# Nanobody substitutions against the hydrogenase maturation factor HypA

The target is the hydrogenase maturation factor HypA from Myxococcota: MHELSITRNIVATVAERARGRTITGVTLKIGELAGIELQALRFCFDVCAEGTCLEGATLNIESIPGRGRCVACDEQVALSAPIAICPCERRARLIIEAGEELLIHSMEVN

The starting nanobody, numbered sequentially along its chain, is: EVQLVESGGGLVQPGGSLRLSCAASGVGFTVIGMGWFRQAPGKGREFVATHRVYKGEARTNYADSVKGRFTISRDNAGNSVYLQMNSLRAEDTAVYYCLFIVADYLRGGRLYDYWGQGTQVTVSS

All structures and binding outcomes here are computed predictions, and none has been measured experimentally.

## Round 1

Relative to the starting design, our initial template, T50Y+R110L+Y112G is predicted to be strongly deleterious. In the template, binder Thr50 in CDR2 rests against target Phe43, while in CDR3, Arg110 sits near the like-charged target Arg8 and Tyr112 grazes target Leu4. The variant has no reliable docking arrangement. Tyrosine may be too bulky beside Phe43, but any of the substitutions could be responsible.

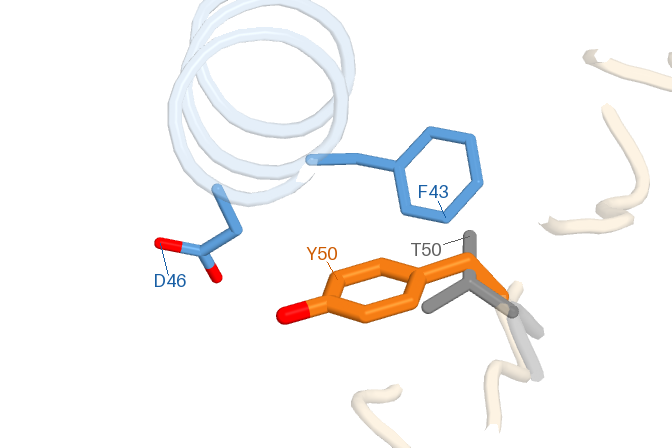
T50Y near target Phe43 and Asp46, with the old side chain in gray, the new one in orange and target residues in blue. In every panel, a dashed line is a polar contact in that particular model; only those that persist from model to model count as bonds in the text.

## Round 2

G33F+L99V+R110Y is also predicted to be strongly deleterious, and no dependable complex emerges. Binder Gly33 in CDR1 lies at the edge of target Phe43, and Leu99 in CDR3 packs against that ring. Phenylalanine may crowd the spot, while the shorter valine may fall short of it. The starting design remains the template.

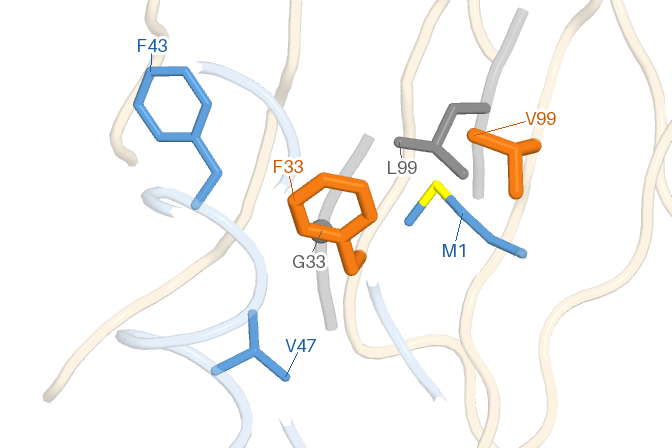
G33F and L99V with target Met1, Phe43 and Val47.

## Round 3

The pair R110Y+D113G is predicted to be beneficial and gives a new template. Binder Tyr110 hydrogen-bonds to target Arg8 and packs against it, plausibly replacing charge repulsion with attraction. Gly113 gives up the aspartate's packing on target Leu4 and only brushes Met1 and Leu4, while binder Leu99 gains contact with Met1. R110Y also appears in round 2, so it evidently does not prevent docking by itself.

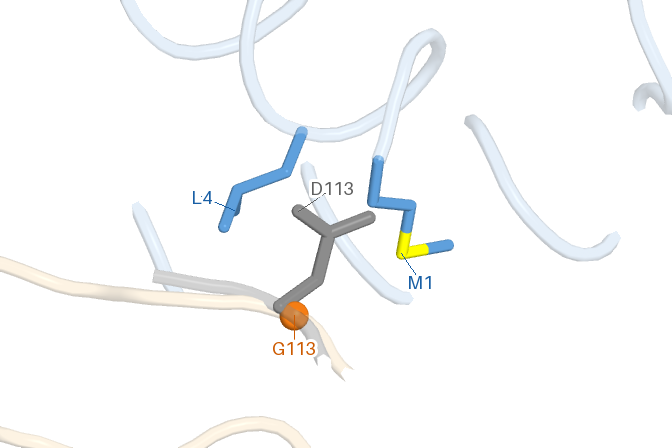
D113G beside target Met1 and Leu4.

## Round 4

R52K+I101L+L111W is predicted to be deleterious, so the template stays. In CDR2, Lys52 forms salt bridges with target Asp46 and Glu50 but lacks the arginine's packing on Phe43. In CDR3, Leu101 keeps the isoleucine's contacts and adds target Met1. Trp111 spreads onto target Arg8 and Val47, but the backbone hydrogen bond to Arg8 disappears, as do binder Tyr110's contacts there. The large indole may displace those interactions.

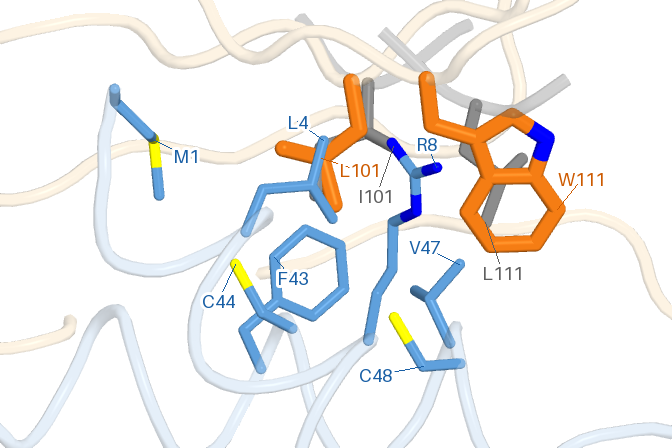
I101L and L111W among target Met1, Leu4, Arg8, Phe43, Cys44, Val47 and Cys48.

## Round 5

The predicted effect of Y54K+G113L is deleterious, and neither substitution is kept. Binder Tyr54 in CDR2 packs against target Glu50 and Glu55 and hydrogen-bonds to Glu55; lysine trades all this for a salt bridge with Asp46. Leu113 packs on target Leu4, but binder Leu99 loses target Met1 and Leu111 loses Cys48. Complementary charge may be a poor exchange for a well-seated ring.

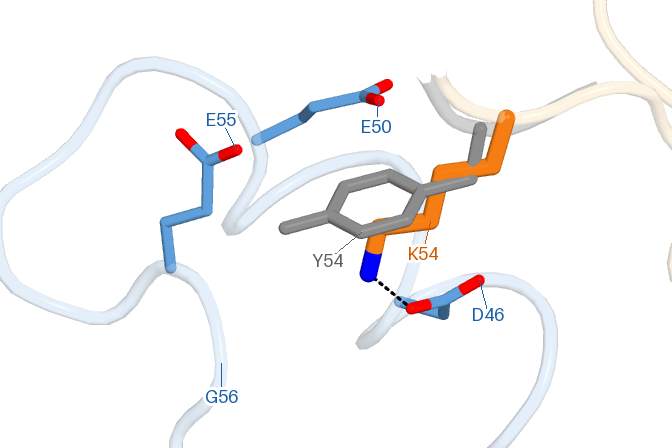
Y54K near target Asp46, Glu50, Glu55 and Gly56.

## Round 6

T30S+I32R+G113D is predicted to be beneficial, and all three substitutions enter the template. In CDR1, position 30 has no lasting target contact either way, and Arg32 merely grazes target Val47, where isoleucine packs. The restored Asp113 hydrogen-bonds to the backbone of target Met1 and packs against Met1 and Leu4.

Binder Arg52 also gains a salt bridge to target Asp46, and Tyr62 a backbone hydrogen bond to Gln39, although binder Ile101 loses Cys44 and Val47. The new polar contacts may explain the gain. Aspartate's return suggests that Tyr110 drives the benefit in round 3.

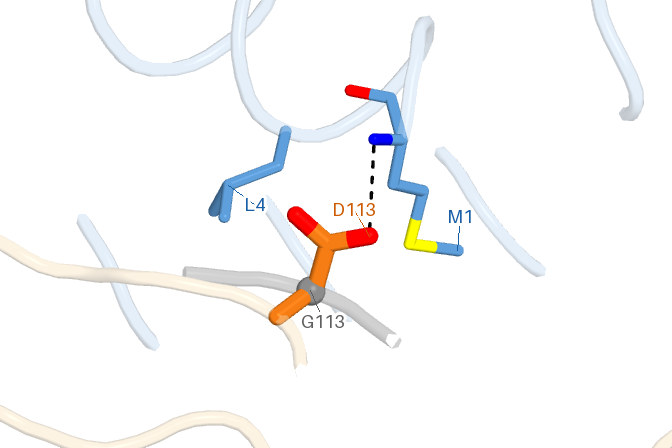
G113D beside target Met1 and Leu4.

## Round 7

For T50H+R52Y+Y112F, the prediction is strongly deleterious, with no trustworthy placement of the nanobody. The template, which is retained, has binder Thr50 and Arg52 against target Phe43, and Arg52 paired with Asp46. Two rings here may crowd Phe43, and tyrosine cannot supply the salt bridge. Y112F alters a residue that only skims target Leu4.

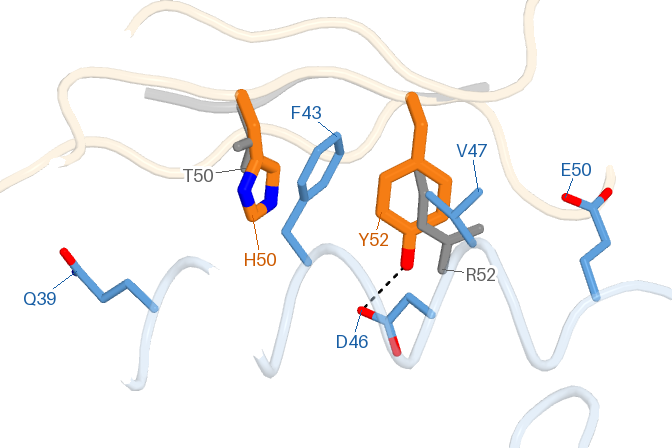
R52Y and T50H near target Gln39, Phe43, Asp46, Val47 and Glu50.

## Round 8

I101L+L106G+Y112Q, all in CDR3, is predicted to be beneficial and is carried forward. Binder Ile101 packs on target Leu4 and Phe43, whereas leucine covers Phe43 and Val47, a hydrophobic helical surface that its different branching may suit. Position 106 stays clear of the target, and position 112 still just grazes Leu4.

Binder Tyr110 again shows its hydrogen bond and packing with target Arg8. In this new template, binder Arg32 also hydrogen-bonds to the backbone of target Val47 and forms a salt bridge with Glu50. No single substitution can be given the credit.

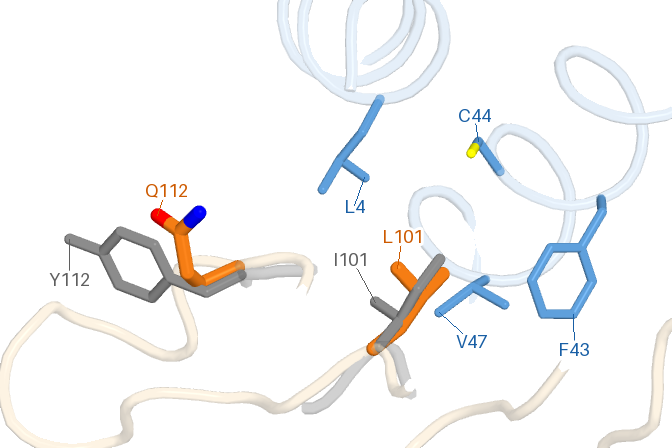
I101L and Y112Q with target Leu4, Phe43, Cys44 and Val47.

## Round 9

Y110P+Q112E is predicted to be deleterious and is set aside. Proline has no hydroxyl or aromatic face, and it keeps only a glancing contact with target Arg8 where binder Tyr110 hydrogen-bonds and packs. Glu112 skims target Leu4 just as glutamine does, so the loss at position 110 is the likelier cause.

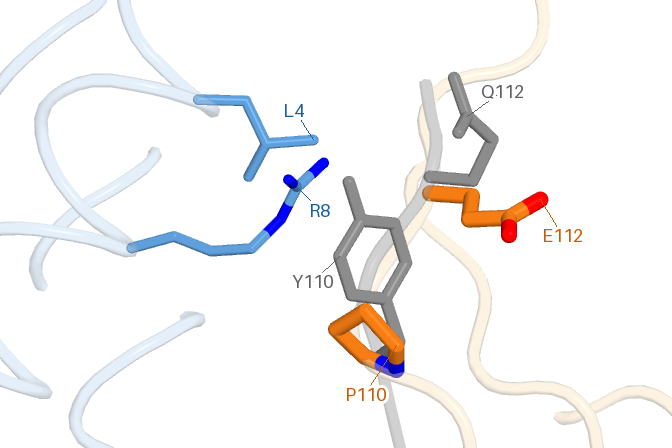
Y110P and Q112E near target Leu4 and Arg8.

## Round 10

A strongly deleterious effect is predicted for R32T+G33E+Y110R, which finds no convincing binding position. Threonine cannot reproduce binder Arg32's salt bridge with target Glu50, glutamate places a charge beside the hydrophobic target Phe43, and Arg110 returns a positive charge to the vicinity of target Arg8. Each is a plausible liability, and the template is unchanged.

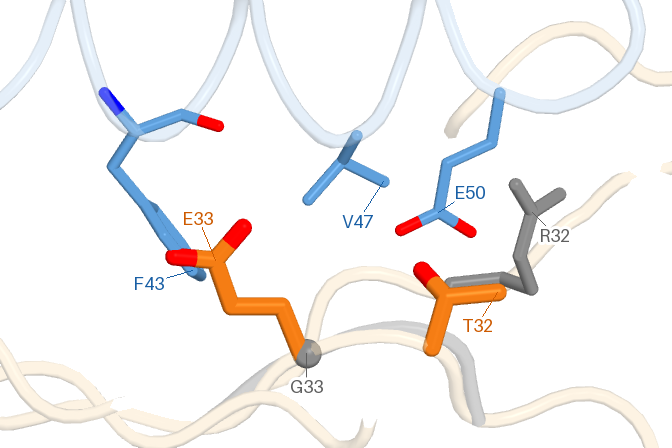
R32T and G33E, with the variant laid onto the earlier design's pose, near target Phe43, Val47 and Glu50.

## Round 11

R52K+Y54V+Y110R is predicted to be deleterious and is not adopted. Binder Lys52 still packs on target Phe43 and pairs with Glu50, but loses the arginine's salt bridge to Asp46, which binder Arg59 now engages. Val54 touches target Asp46 instead of Glu50 and Glu55, and Arg110 makes no steady contact where tyrosine holds Arg8. Binder Arg32 also loses its hydrogen bond to Val47. The new contacts apparently do not compensate.

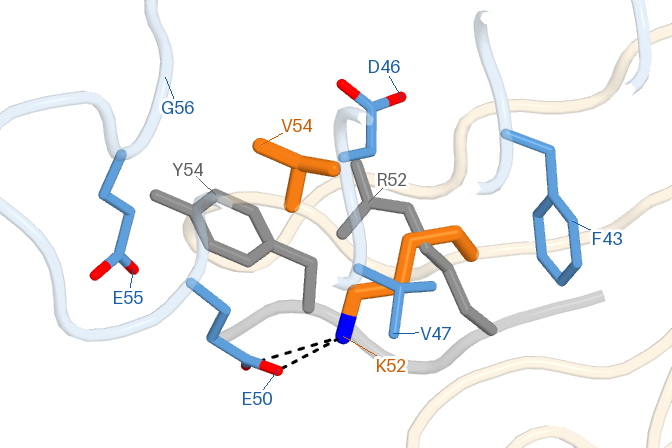
R52K and Y54V among target Phe43, Asp46, Val47, Glu50, Glu55 and Gly56.

## Round 12

The pair G33D+Y110L is predicted to be strongly deleterious, leaving the template in place. Binder Asp33 presses on target Phe43, which glycine only borders. Binder Arg52 loses both Phe43 and its salt bridge to Asp46, and Arg32 loses its hydrogen bond to Val47. Leu110 hardly reaches target Arg8. A side chain at position 33 may therefore add contact while unsettling its neighbours.

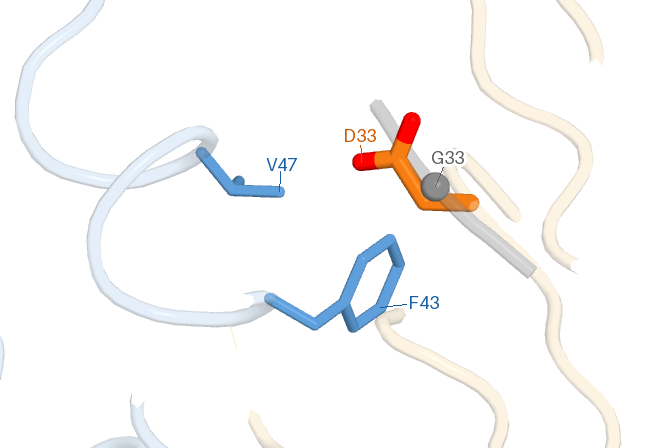
G33D beside target Phe43 and Val47.

## Round 13

R52S+K55N+L99R is rejected, being predicted to be strongly deleterious. Binder Ser52 hydrogen-bonds to target Asp46 but lacks the arginine's salt bridges and Phe43 packing. Asn55 rests on target Gly56 instead of grazing Glu55, and binder Tyr54 leaves Glu50 and Glu55. Arg99 exchanges leucine's packing on target Met1 for a salt bridge with Glu3. The weakened hold of CDR2 on the acidic patch probably contributes.

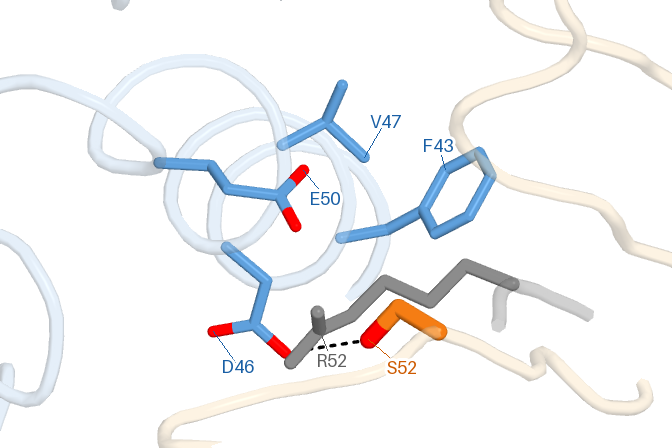
R52S near target Phe43, Asp46, Val47 and Glu50.

## Round 14

With R32H+G33Y+T50W, the predicted outcome is strongly deleterious, and the complex cannot be placed with confidence. Binder Gly33 and Thr50, both small and next to target Phe43, become large aromatics that may not fit. Histidine is also shorter than binder Arg32 and mostly uncharged, making it a poor partner for target Glu50. The template stands.

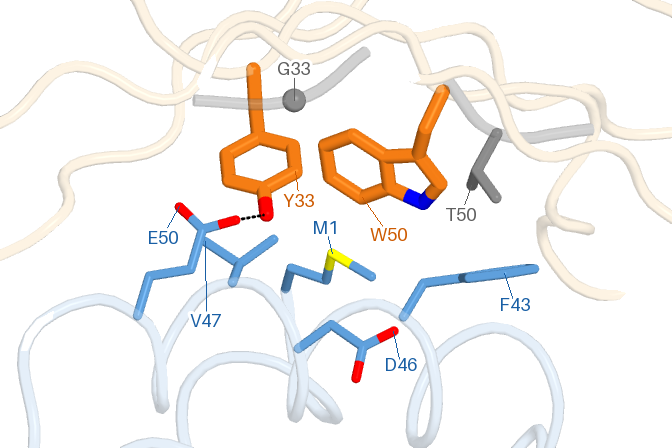
G33Y and T50W with target Met1, Phe43, Asp46, Val47 and Glu50.

## Round 15

T50I+Y54H+L111V is predicted to be deleterious and is dropped, although most contacts survive. Binder Ile50 still packs on target Phe43. His54 keeps Glu50 and the hydrogen bond to Glu55, but loses the packing on Glu55. Val111 retains the leucine's contacts with target Arg8, Val47 and Cys48 and adds Leu4, while binder Phe37 loses target Ala40. These small differences do not clearly explain the result.

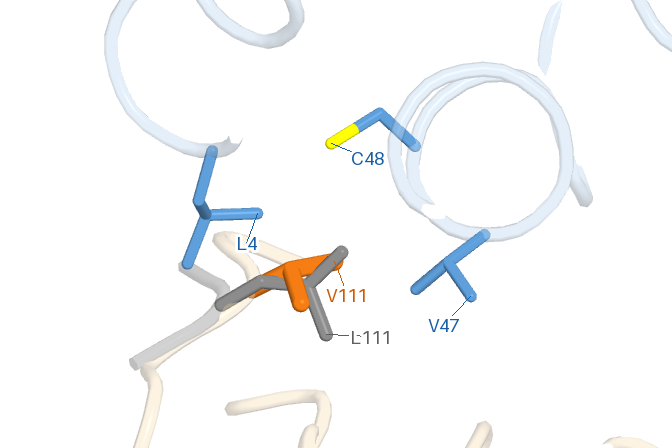
L111V with target Leu4, Val47 and Cys48.

## Round 16

R32M+H51L+Y54H is predicted to be strongly deleterious, so the template holds. Binder Met32 packs on target Val47, without the arginine's hydrogen bond or its salt bridge to Glu50. His54 hydrogen-bonds to target Glu50 instead of Glu55, and position 51 in CDR2 only skims Phe43 either way. Binder Arg52 also loses Phe43 and the Asp46 salt bridge, suggesting that these neighbouring contacts depend on one another.

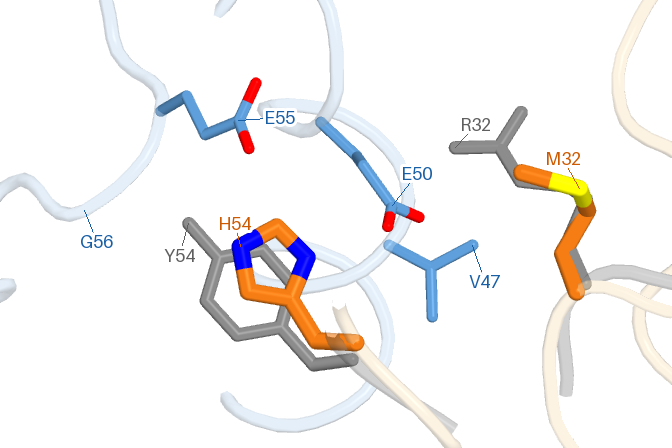
Y54H and R32M near target Val47, Glu50, Glu55 and Gly56.

## Round 17

The prediction for R32Y+Y110S is strongly deleterious, and neither substitution is retained. Binder Tyr32 lies against target Val47, but the hydrogen bond to its backbone and the salt bridge with Glu50 are gone. Ser110 has a hydroxyl, as tyrosine does, yet makes no lasting target contact. It is probably too short to reach Arg8.

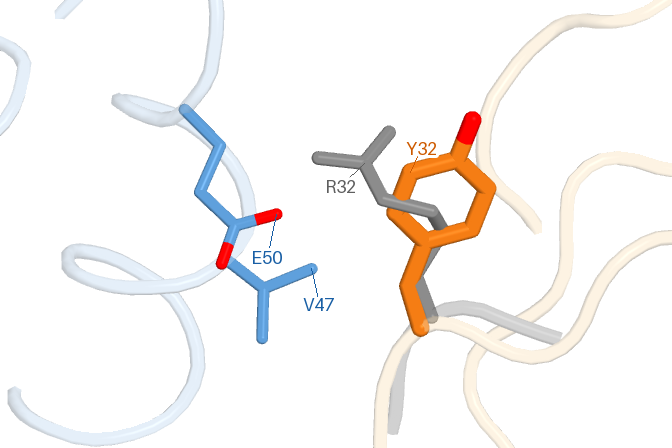
R32Y beside target Val47 and Glu50.

## Round 18

M34R+Y110L+L111F is predicted to be deleterious and is not taken forward. Binder position 34 in CDR1 only brushes target Phe43 with either side chain, and Phe111 reproduces the leucine's contacts with Arg8, Val47 and Cys48. Leu110 loses the tyrosine's hold on Arg8, and the hydrogen bonds from binder Arg32 and Tyr62 disappear. Round 12 shares Y110L and fares worse, which is consistent with an extra cost from G33D there.

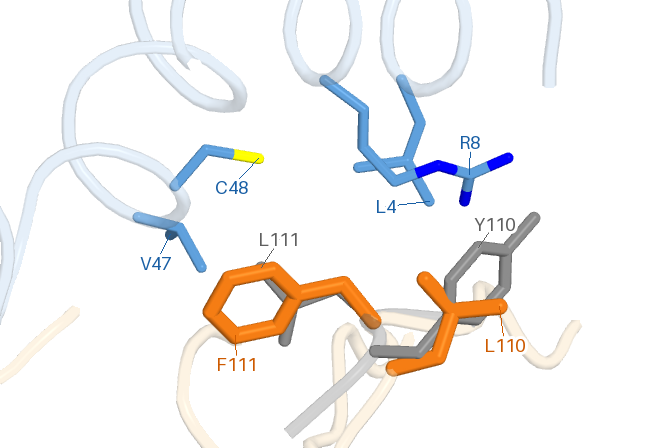
L111F and Y110L with target Leu4, Arg8, Val47 and Cys48.

## Round 19

R32E+G33V+R52H is predicted to be strongly deleterious, yields no reliable complex and is discarded. It removes both binder arginines that pair with target Glu50, one of which also pairs with Asp46, and places a negative charge near this acidic patch. Valine adds bulk beside target Phe43. Repulsion and crowding may both contribute.

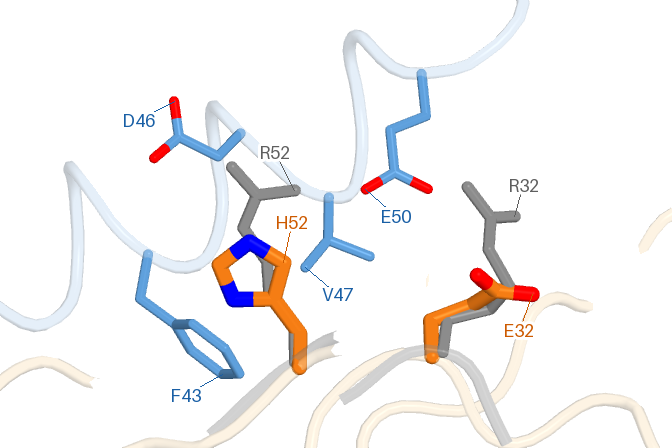
R52H and R32E, with the variant laid onto the earlier design's pose, near target Phe43, Asp46, Val47 and Glu50.

## The resulting design

The best design is the template from round 8, which carries T30S+I32R+I101L+L106G+R110Y+Y112Q. It is predicted to be far better than the start, and its interface is modelled with confidence.

Its sequence is: EVQLVESGGGLVQPGGSLRLSCAASGVGFSVRGMGWFRQAPGKGREFVATHRVYKGEARTNYADSVKGRFTISRDNAGNSVYLQMNSLRAEDTAVYYCLFLVADYGRGGYLQDYWGQGTQVTVSS

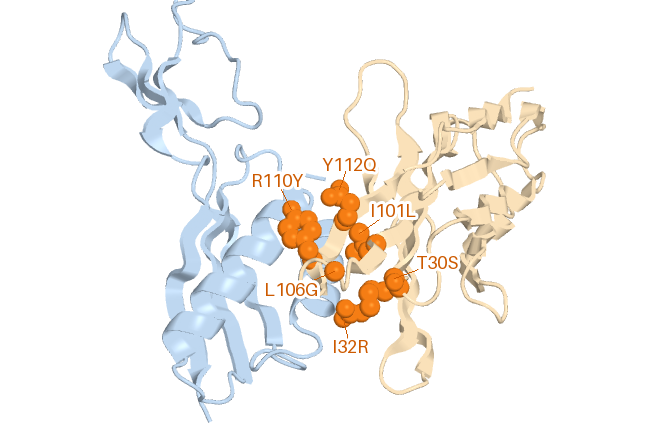
The whole final complex, with the target in pale blue, the binder in pale orange and side chains that differ from the start as orange spheres.

## What the predictions favor against HypA

Because substitutions always come in groups, preferences at single positions are inferences. The predictions favor hydrophobic cover for the target's helical surface, with binder Leu101 on Phe43 and Val47, and Leu111 on Val47 and Cys48. Beside Phe43 they favor small binder residues, Gly33 and Thr50.

At the target's acidic patch, long cationic side chains are preferred: binder Arg32 pairs with Glu50, and Arg52 with both Asp46 and Glu50. Binder Tyr54 adds packing and a hydrogen bond to Glu55. Target Arg8 is best matched by a neutral, hydrogen-bonding ring, binder Tyr110, together with the backbone of Leu111.

Binder Asp113 hydrogen-bonds to the backbone of target Met1, around which Leu99 and the framework residues Phe37 and Trp115 pack. Framework Phe47 and Tyr62 hold the target stretch from Glu37 to Ala40.

The predictions disfavor any tested side chain at binder position 33, rings at position 50, a positive charge facing target Arg8, and replacement of Arg32, Arg52, Tyr54 or Tyr110, even when the replacement makes new contacts of its own.